# Reading a Minibinder's Interface with a Helicase Associated Domain-Containing Protein

The target, a helicase associated domain-containing protein from Micrococcaceae, or possibly one domain of it: MDAIPGWRDYPTQRDADATRWKMRVAEVAVWRAAGNDWPRHQKTDDREERTLGVWLHTQRIDYRAGKLTAANEALLNEVIPGWRQGRRRRGGNSRP

The starting minibinder, 81 residues long: SAELVEAIFKIIMKIIDKLFEMLEEIVVDKLYELDIDEDEEDSPEFVAVIKEKRKAQKILNKMEEKAEKDFKKLMKKLKNQ

The two are predicted to dock like this:
């Protein structure tokens, strides 16, 4: 068993991507818990809000395209319920 | 020395992580400049920018893979003397 200290503990890109993804979920949850509506990717000068908004919008696009894993979908549903609709309401989008 | 090689590898990986962060910032700024309708679910402009982001991410992933491969190869040579 090879034991080169430090290099095995360094996260791979996949581990870092998964960690970064989960950090974004938590940040959106904190954003919402502070009393804010869902973060926007437009119409705000707050870059941190836009970062979360772009990320969240991308998850919705991926979901509709079938690219979101079942595990990630489950985590989103658990931690930030309502994320799919965001500010949109089902009754409000009945028009073509 | 193994310590030097490990230190260089860690620096390279930090630079790649920074490039991922910078890429995200560029994308967020680009989408803001495009003034895409917040309510548009699958804006072609938004999708196109995300596609370009993913192309750039593939390049960064390949750089990471090469760095890891080169590091492993060099550490093996040092172990064999």
């Amino acid at each position: 068993m090879d034991a080169i200290p430090g290099w095995r503990d360094y996260p791979t890109q996949r581990d870092a991507d998964a960690t970064r993804w989960k950090m974004r979920v938590a940040e959106v949850a904190v954003w919402r818990a502070a009393g804010n509506d869902w973060p926007r990717h437009q119409k705000t000068d707050d870059r941190e809000e836009r970062t979360l908004g772009v990320w969240l919008h991308t998850q919705r696009i991926d979901y509709r395209a079938g690219k979101l894993t079942a595990a990630n979908e489950a985590l989103l549903n658990e931690v930030i319920p309502g994320w799919r609709q965001g500010r949109r309401r089902r009754g409000g989008n009945s028009r073509p | 020395s193994a310590e030097l090689v490990e230190a260089i590898f860690k620096i390279i990986m930090k630079i790649i992580d920074k490039l991922f962060e910078m890429l995200e910032e560029i994308v967020v700024d680009k989408l803001y400049e495009l003034d895409i309708d917040e309510d548009e679910e699958d804006s072609p402009e938004f999708v196109a920018v995300i596609k370009e982001k993913r192309k750039a991410q593939k390049i960064l992933n390949k750089m990471e893979e090469k760095a890891e491969k080169d590091f492993k190869k060099l550490m093996k040579k040092l172990k064999n003397q």

The target's site includes an N-terminal stretch around Trp7, Tyr10 and Gln13, a helix bearing Arg20 and Arg24, a loop from Arg40 to Asp45, and a helical surface from Arg47 to Arg64. The binder meets it with two helices and their connecting loop.

Every structure and binding outcome here is a computational prediction, not a measurement. Each variant makes replacements in the template, the best design so far. Residues belong to the binder unless marked as the target's.

## The first helix and the connecting loop

Problem: Is p.Lys10Met with p.Asp17Glu and p.Glu38Asp an upgrade over the starting design?

Solution: Yes, it's a predicted upgrade, and it becomes the template. Lys10 has no steady partner, whereas Met10 nestles against target Gly6, Trp7 and Tyr10. Glu17 keeps the hydrogen bond to target Tyr10 and also reaches Gln13. Asp38 trades hydrogen bonds to the target backbone for a salt bridge with target Arg40. Covering aromatic rings and pairing charges may both help, though their shares cannot be separated.

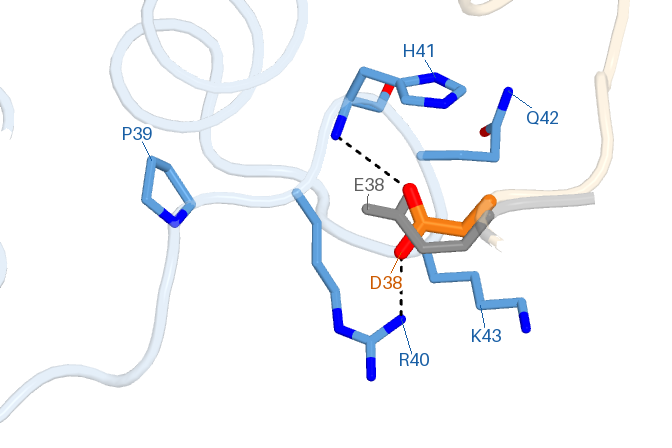
The p.Glu38Asp replacement, old side chain gray and new orange, with target Pro39 through Lys43 in blue. Each close-up shows one of several predicted models, with close polar atoms joined by dashes; the text follows the consensus of the predictions, so the two can differ.

Problem: If p.Glu6Ala, p.Glu17Asp and p.Glu65Lys were the only differences from the template, would binding remain the same?

Solution: Yes, predicted binding is about the same, so the template stays. Ala6 still touches target Trp7 but loses the hydrogen bond. Asp17 hydrogen-bonds to target Gln13 as well as Tyr10, and Lys65 settles against target Arg14. Small gains and losses may cancel.

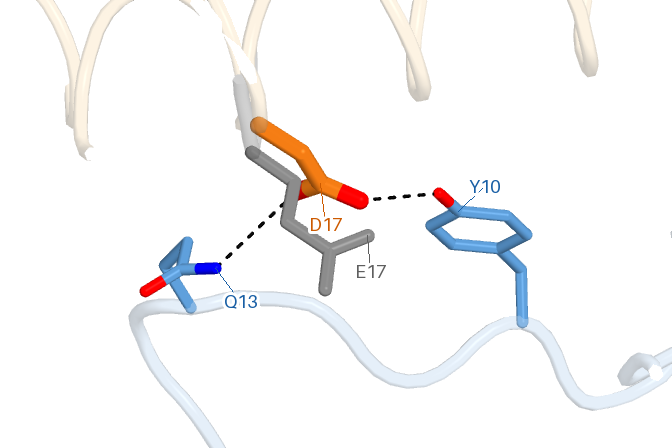
The p.Glu17Asp replacement beside target Tyr10 and Gln13.

Problem: Is the variant with p.Leu31Tyr, p.Asp38Tyr and p.Asn61Asp predicted to bind more strongly?

Solution: No, it is predicted to bind far more weakly and is discarded. Tyr31 adds contacts with target His41 and His57, but Tyr38 loses the salt bridge to target Arg40, and Asp61 puts negative charge near target Asp17. The binder shifts, and Tyr32 lets go of target Gln42. Bulk, lost charge pairing and repulsion could each contribute.

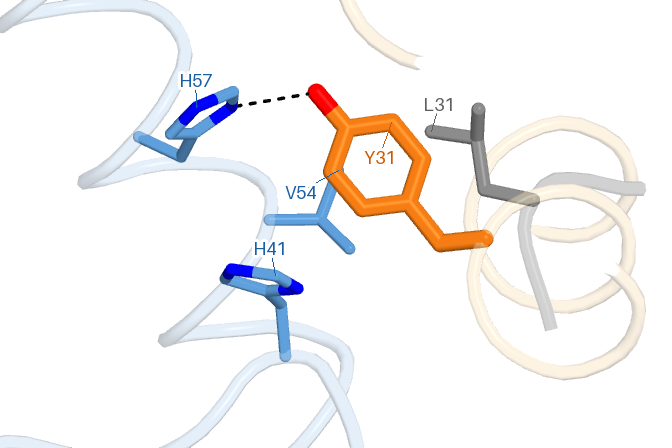
The p.Leu31Tyr replacement among target His41, Val54 and His57.

Problem: Suppose I drop the variant with p.Glu24Tyr, p.Leu31Ile and p.Val47Leu. Would I miss a better binder?

Solution: No, drop it; predicted binding declines. Ile31 and Leu47 keep their predecessors' partners. Tyr24 lies against target Thr51, Val54 and Trp55 but gives up the salt bridge to target Arg24. That exchange is a plausible cause, although the two subtler changes in shape may also matter.

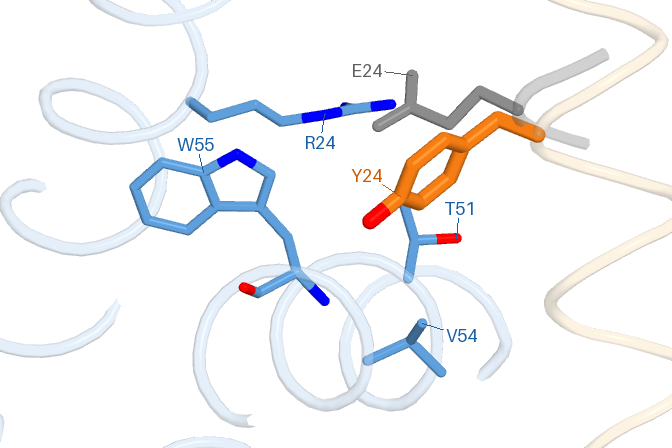
The p.Glu24Tyr replacement with target Arg24, Thr51, Val54 and Trp55.

Problem: Is p.Glu24Asp with p.Glu40His and p.Asp42Glu an upgrade over the template?

Solution: No, it's a predicted downgrade, so the template stands. Asp24 still pairs with target Arg24, but His40 only grazes target His57, losing a backbone hydrogen bond, and Glu42 here lacks the bridge to target Arg64. Asp38 also loses its bridge to target Arg40. The combination seems to unsettle the loop, despite a new bridge from Asp37 to target Lys43.

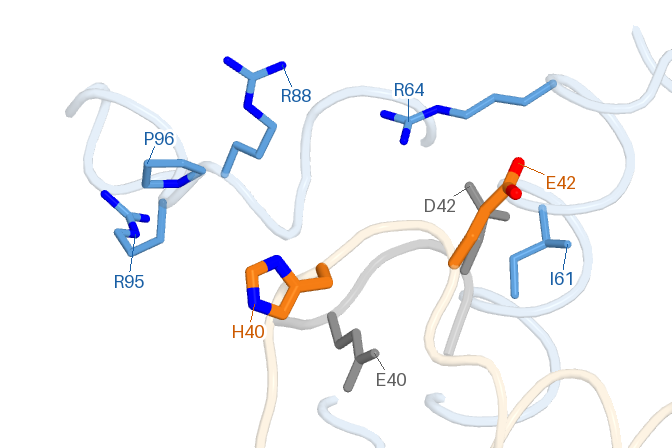
The p.Glu40His and p.Asp42Glu replacements with target Ile61, Arg64 and Arg88.

## The two helices and the target's N-terminal stretch

Problem: If only p.Ala2Met, p.Glu64Gln and p.Glu65Lys were introduced, would binding remain the same?

Solution: Yes, modelled binding is about level, and the template stays. Position 2 has no steady partner either way. Gln64 remains against target Gln13 but loses the hydrogen bond to its backbone, while Lys65 merely brushes that residue. A new hydrogen bond from Asn61 to target Gln13 may compensate.

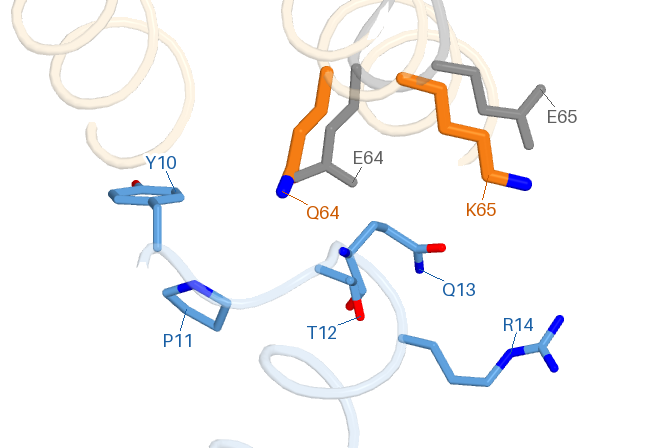
The p.Glu64Gln and p.Glu65Lys replacements along target Tyr10 through Arg14.

Problem: Is the variant with p.Glu17Asn, p.Tyr32Pro and p.Asp38Thr predicted to bind more strongly?

Solution: No, its predicted binding is far weaker, and it is set aside. Asn17 loses the hydrogen bond to target Tyr10. Pro32 lacks tyrosine's packing against target Gln42 and Arg50 and its hydrogen bond to target Asp45. The binder shifts, with Thr38 meeting target Arg88 and Arg89 instead of Arg40. Proline, having no backbone NH to donate, may also distort the first helix.

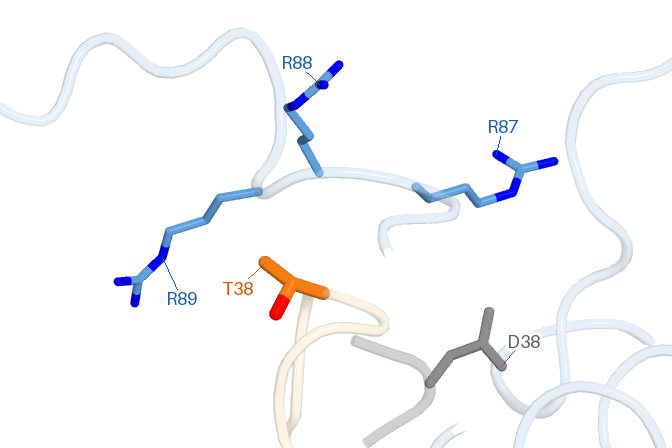
The p.Asp38Thr replacement near target Arg87, Arg88 and Arg89, with the old binder laid onto the new pose.

Problem: Would dropping the variant with p.Met13Lys, p.Arg54Lys and p.Glu65Lys mean missing a better binder?

Solution: No, it is expected to bind about the same, so the template remains. Lys13 loses touch with target Thr12 but still leans on Tyr10, plausibly through its hydrocarbon stem. Lys54 preserves the salt bridge to target Asp62, and position 65 goes from a marginal contact to no steady one.

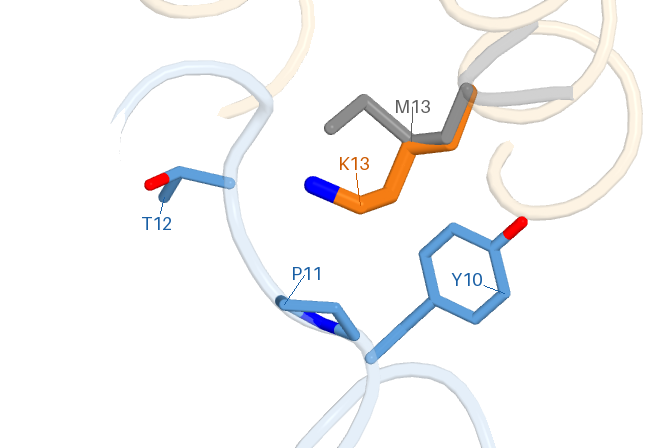
The p.Met13Lys replacement beside target Tyr10, Pro11 and Thr12.

Problem: Is p.Ala2Met with p.Glu64His and p.Glu65Arg an upgrade over the template?

Solution: Yes, it's a predicted upgrade, and all three enter the template. His64 stays against target Thr12 and Gln13, while its hydrogen bond moves from the backbone of target Gln13 to that of Pro11. Arg65 replaces a scarcely engaged glutamate, resting against target Gln13 and hydrogen-bonding to it. Elsewhere, Glu17 gains a salt bridge with target Arg20. Met2 has no steady contact and also appears in an earlier neutral variant, so positions 64 and 65 are the likelier contributors.

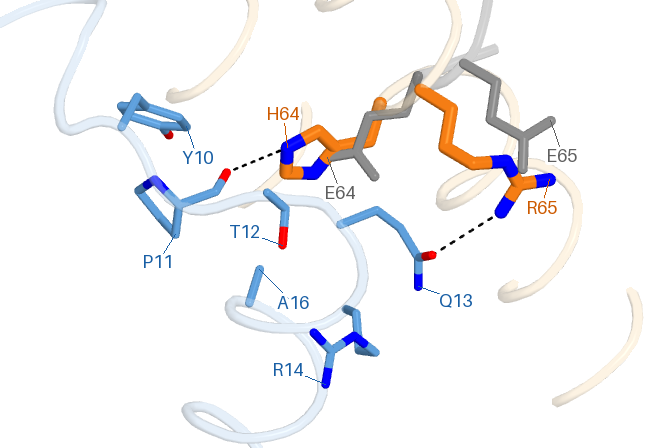
The p.Glu64His and p.Glu65Arg replacements with target Pro11, Thr12, Gln13 and Arg14.

Problem: If p.Met13His, p.Ile16Tyr and p.Lys79Glu were the only differences from this template, would binding remain the same?

Solution: Yes, computed binding is much the same, and none is kept. His13 gains contact with target Tyr10, Glu79 pairs with target Arg8, and position 16 stays unengaged. His64 loses its hydrogen bond to target Pro11, and Arg65 nears the like-charged target Arg14, perhaps offsetting the gains.

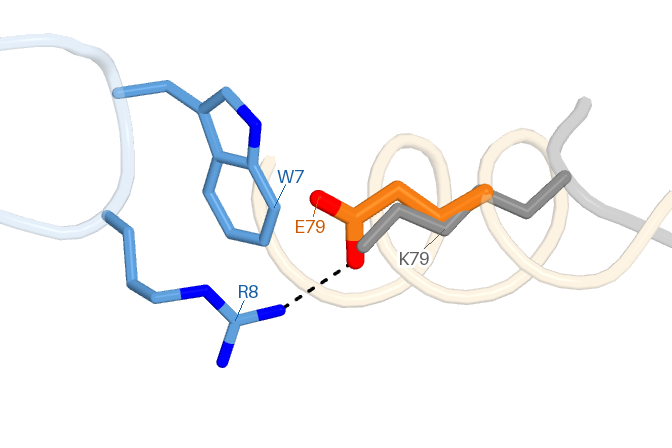
The p.Lys79Glu replacement beside target Trp7 and Arg8.

## The connecting loop and the flanking helical faces

Problem: Is the variant with p.Glu6Met, p.Leu31Phe and p.Glu41Gln predicted to bind more strongly?

Solution: No, it is predicted to bind more weakly and is discarded. Met6 keeps contact with target Trp7, and Phe31 adds target His41 to leucine's partners. However, Gln41 loses the backbone hydrogen bonds to target His57 and Arg64, and Tyr32 loses its bond to target Asp45. Either the lost loop charge or the larger ring could be disturbing the fit.

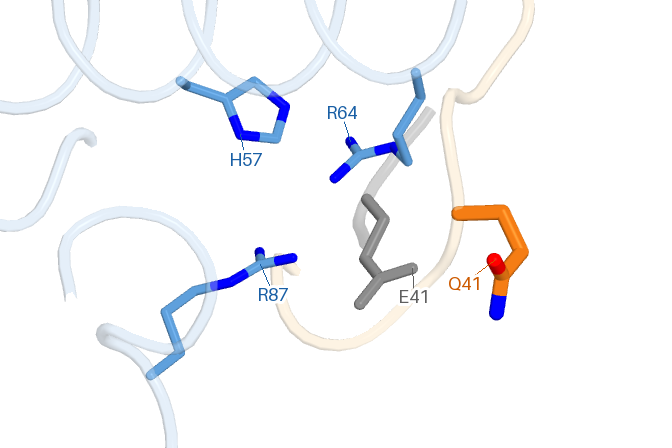
The p.Glu41Gln replacement with target His57, Arg64 and Arg87.

Problem: Suppose I leave out the variant with p.Glu3Ala, p.Ile36Val and p.Arg54Lys. Am I missing a better binder?

Solution: No, predicted binding is about the same, and the template holds. Position 3 has no steady partner before or after, Val36 makes fuller contact with target His41, and Lys54 again substitutes for arginine opposite target Asp62. The interface chemistry changes little.

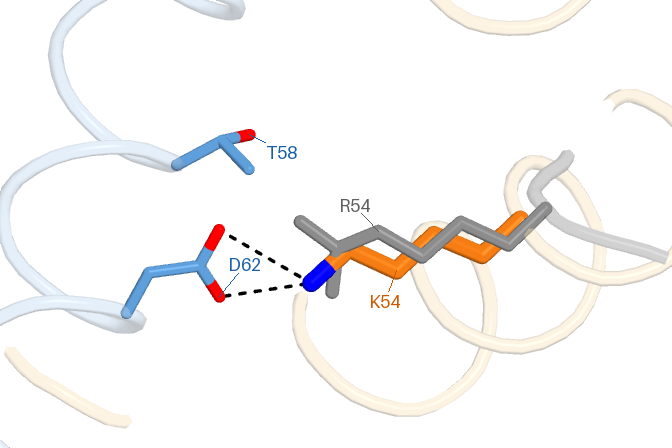
The p.Arg54Lys replacement beside target Thr58 and Asp62.

Problem: Is p.Glu17Gln with p.Asp39Glu and p.Phe71Ile an upgrade?

Solution: No, it's a predicted sideways move, leaving the template in place. Gln17 loses the bridge to target Arg20, Glu39 gains a backbone hydrogen bond to target Arg88, and Ile71 takes over the hydrophobic contact with target Trp7. The lost bridge seems either dispensable or compensated.

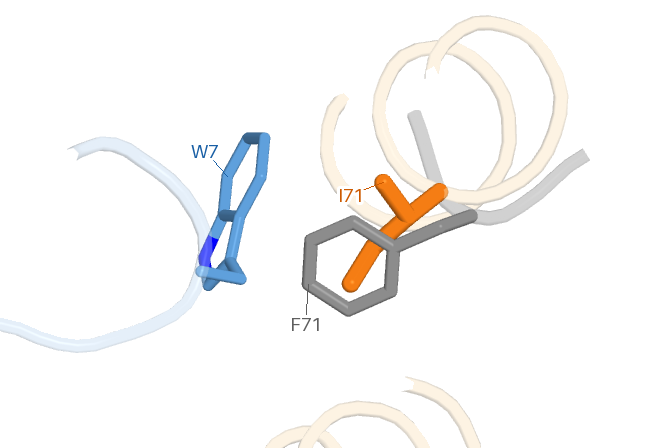
The p.Phe71Ile replacement beside target Trp7.

Problem: With p.Asp29Lys, p.Asp42Glu and p.Arg54Ser as the only differences, would binding remain the same?

Solution: Yes, it is predicted to stay about the same, so nothing carries forward. Lys29 and Ser54 forfeit bridges to target Arg47 and Asp62, respectively, suggesting neither is essential. This time Glu42 keeps the bridge to target Arg64, and Glu41 adds another. What glutamate does at position 42 apparently depends on its surroundings.

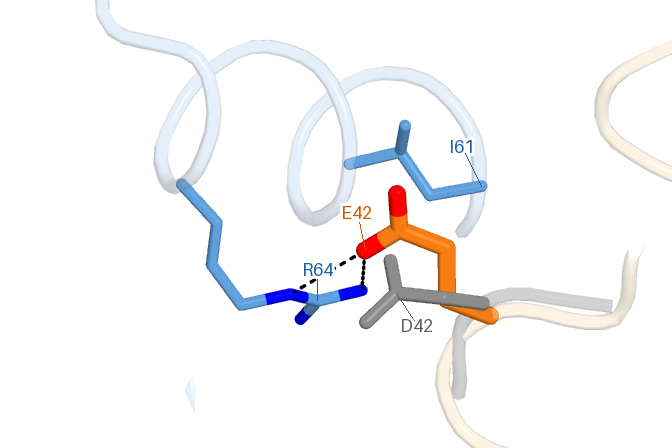
The p.Asp42Glu replacement beside target Ile61 and Arg64.

Problem: Is the variant with p.Glu6Ala, p.Met13Phe and p.Phe20Met predicted to bind more strongly?

Solution: No, its predicted binding is comparable, and the template stays. Ala6 loses contact with target Trp7, Phe13 gains target Tyr10 and Pro11, and Met20 lies against target Arg20 as phenylalanine does. Arg65 loses its hydrogen bond to target Gln13, so the exchanges may balance.

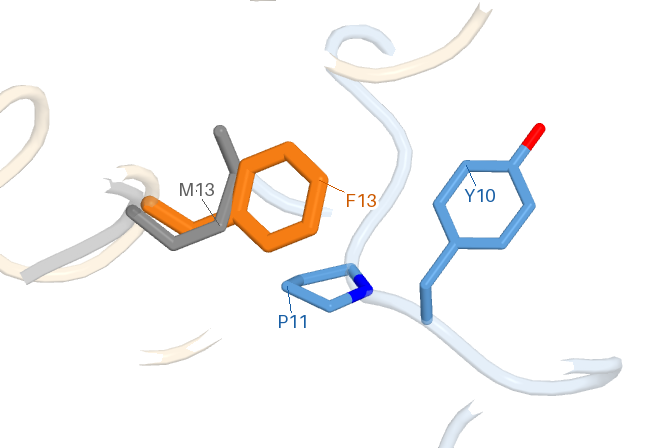
The p.Met13Phe replacement beside target Tyr10 and Pro11.

Problem: Would I miss a better binder by dropping the variant with p.Glu6Tyr, p.Glu41Tyr and p.Phe46Thr?

Solution: No, drop it; modelled binding declines. Tyr6 adds target Ile4, but Tyr41 loses the backbone hydrogen bonds to target His57 and Arg64. Where Phe46 spans target His41, Val54, His57 and Ile61, little Thr46 hardly reaches His57. Leu31 and Tyr32 also lose their backbone bonds to target Gln42. Both the missing ring and the loosened loop are plausible causes.

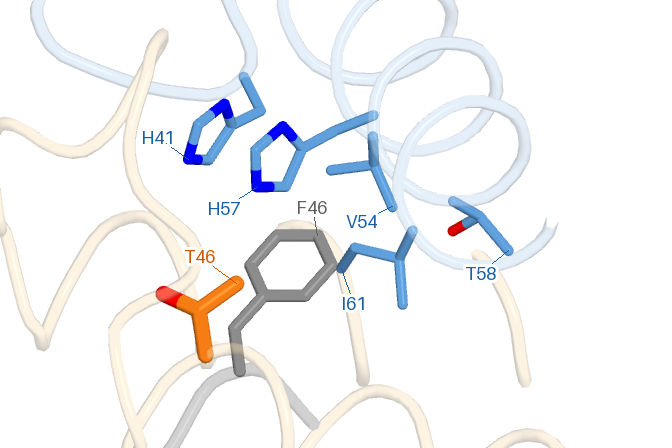
The p.Phe46Thr replacement among target His41, Val54, His57, Thr58 and Ile61.

Problem: Is p.Glu6Lys with p.Glu17Asp and p.Val47Met an upgrade over the template?

Solution: No, the prediction is a sideways move, and the template stands. Lys6 touches target Tyr10 instead of Trp7, Asp17 keeps the bridge to target Arg20, and Met47 maintains the hydrophobic contact with target Ile61. Similar contacts plausibly explain the similar result.

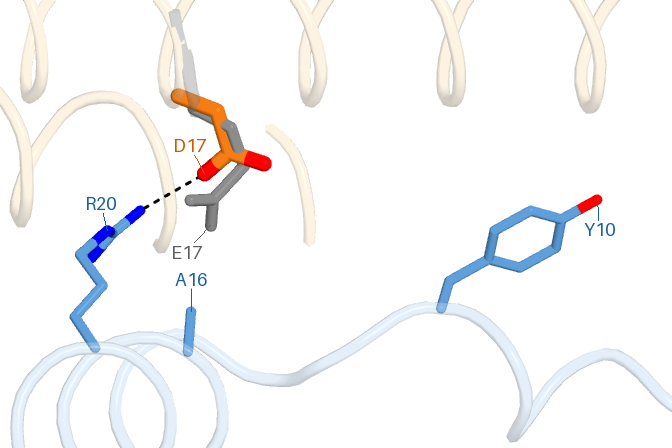
The p.Glu17Asp replacement with target Tyr10, Ala16 and Arg20.

## The whole interface

The best design overall carries p.Lys10Met, p.Asp17Glu and p.Glu38Asp, followed by p.Ala2Met, p.Glu64His and p.Glu65Arg. It is predicted to bind better than the starting design, with a confidently modelled interface.

Its sequence: SMELVEAIFMIIMKIIEKLFEMLEEIVVDKLYELDIDDDEEDSPEFVAVIKEKRKAQKILNKMHRKAEKDFKKLMKKLKNQ

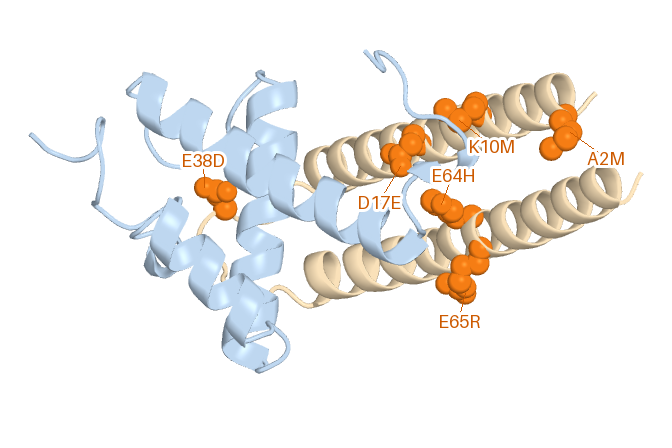
The final complex, target pale blue and binder pale orange, with side chains that differ from the start as orange spheres.

What does this target want from a binder? Because the replacements come in threes, the answer is an inference. The predictions favor a hydrophobic centre, with Val28, Leu31 and Phe46 around target Val54, and Tyr32 reaching target Gln42, Asp45 and Arg50. Around it they favor acidic residues: Glu24 facing target Arg24, Asp38 facing target Arg40, and positions 40 to 42 beside target His57 and Arg64. Along the target's N-terminal stretch, they favor designs with nonpolar Met10 by the aromatic rings and hydrogen-bonding His64 and Arg65 by target Pro11 to Gln13.

Positions 6, 13, 17 and 54 appear tolerant, and other hydrophobic residues can serve at 20, 47 and 71. The changes to avoid are those seen only in variants with weaker predicted binding: replacing Glu24 or Leu31, putting proline at 32, removing the acid at 38, 40 or 41, and shrinking Phe46 to threonine.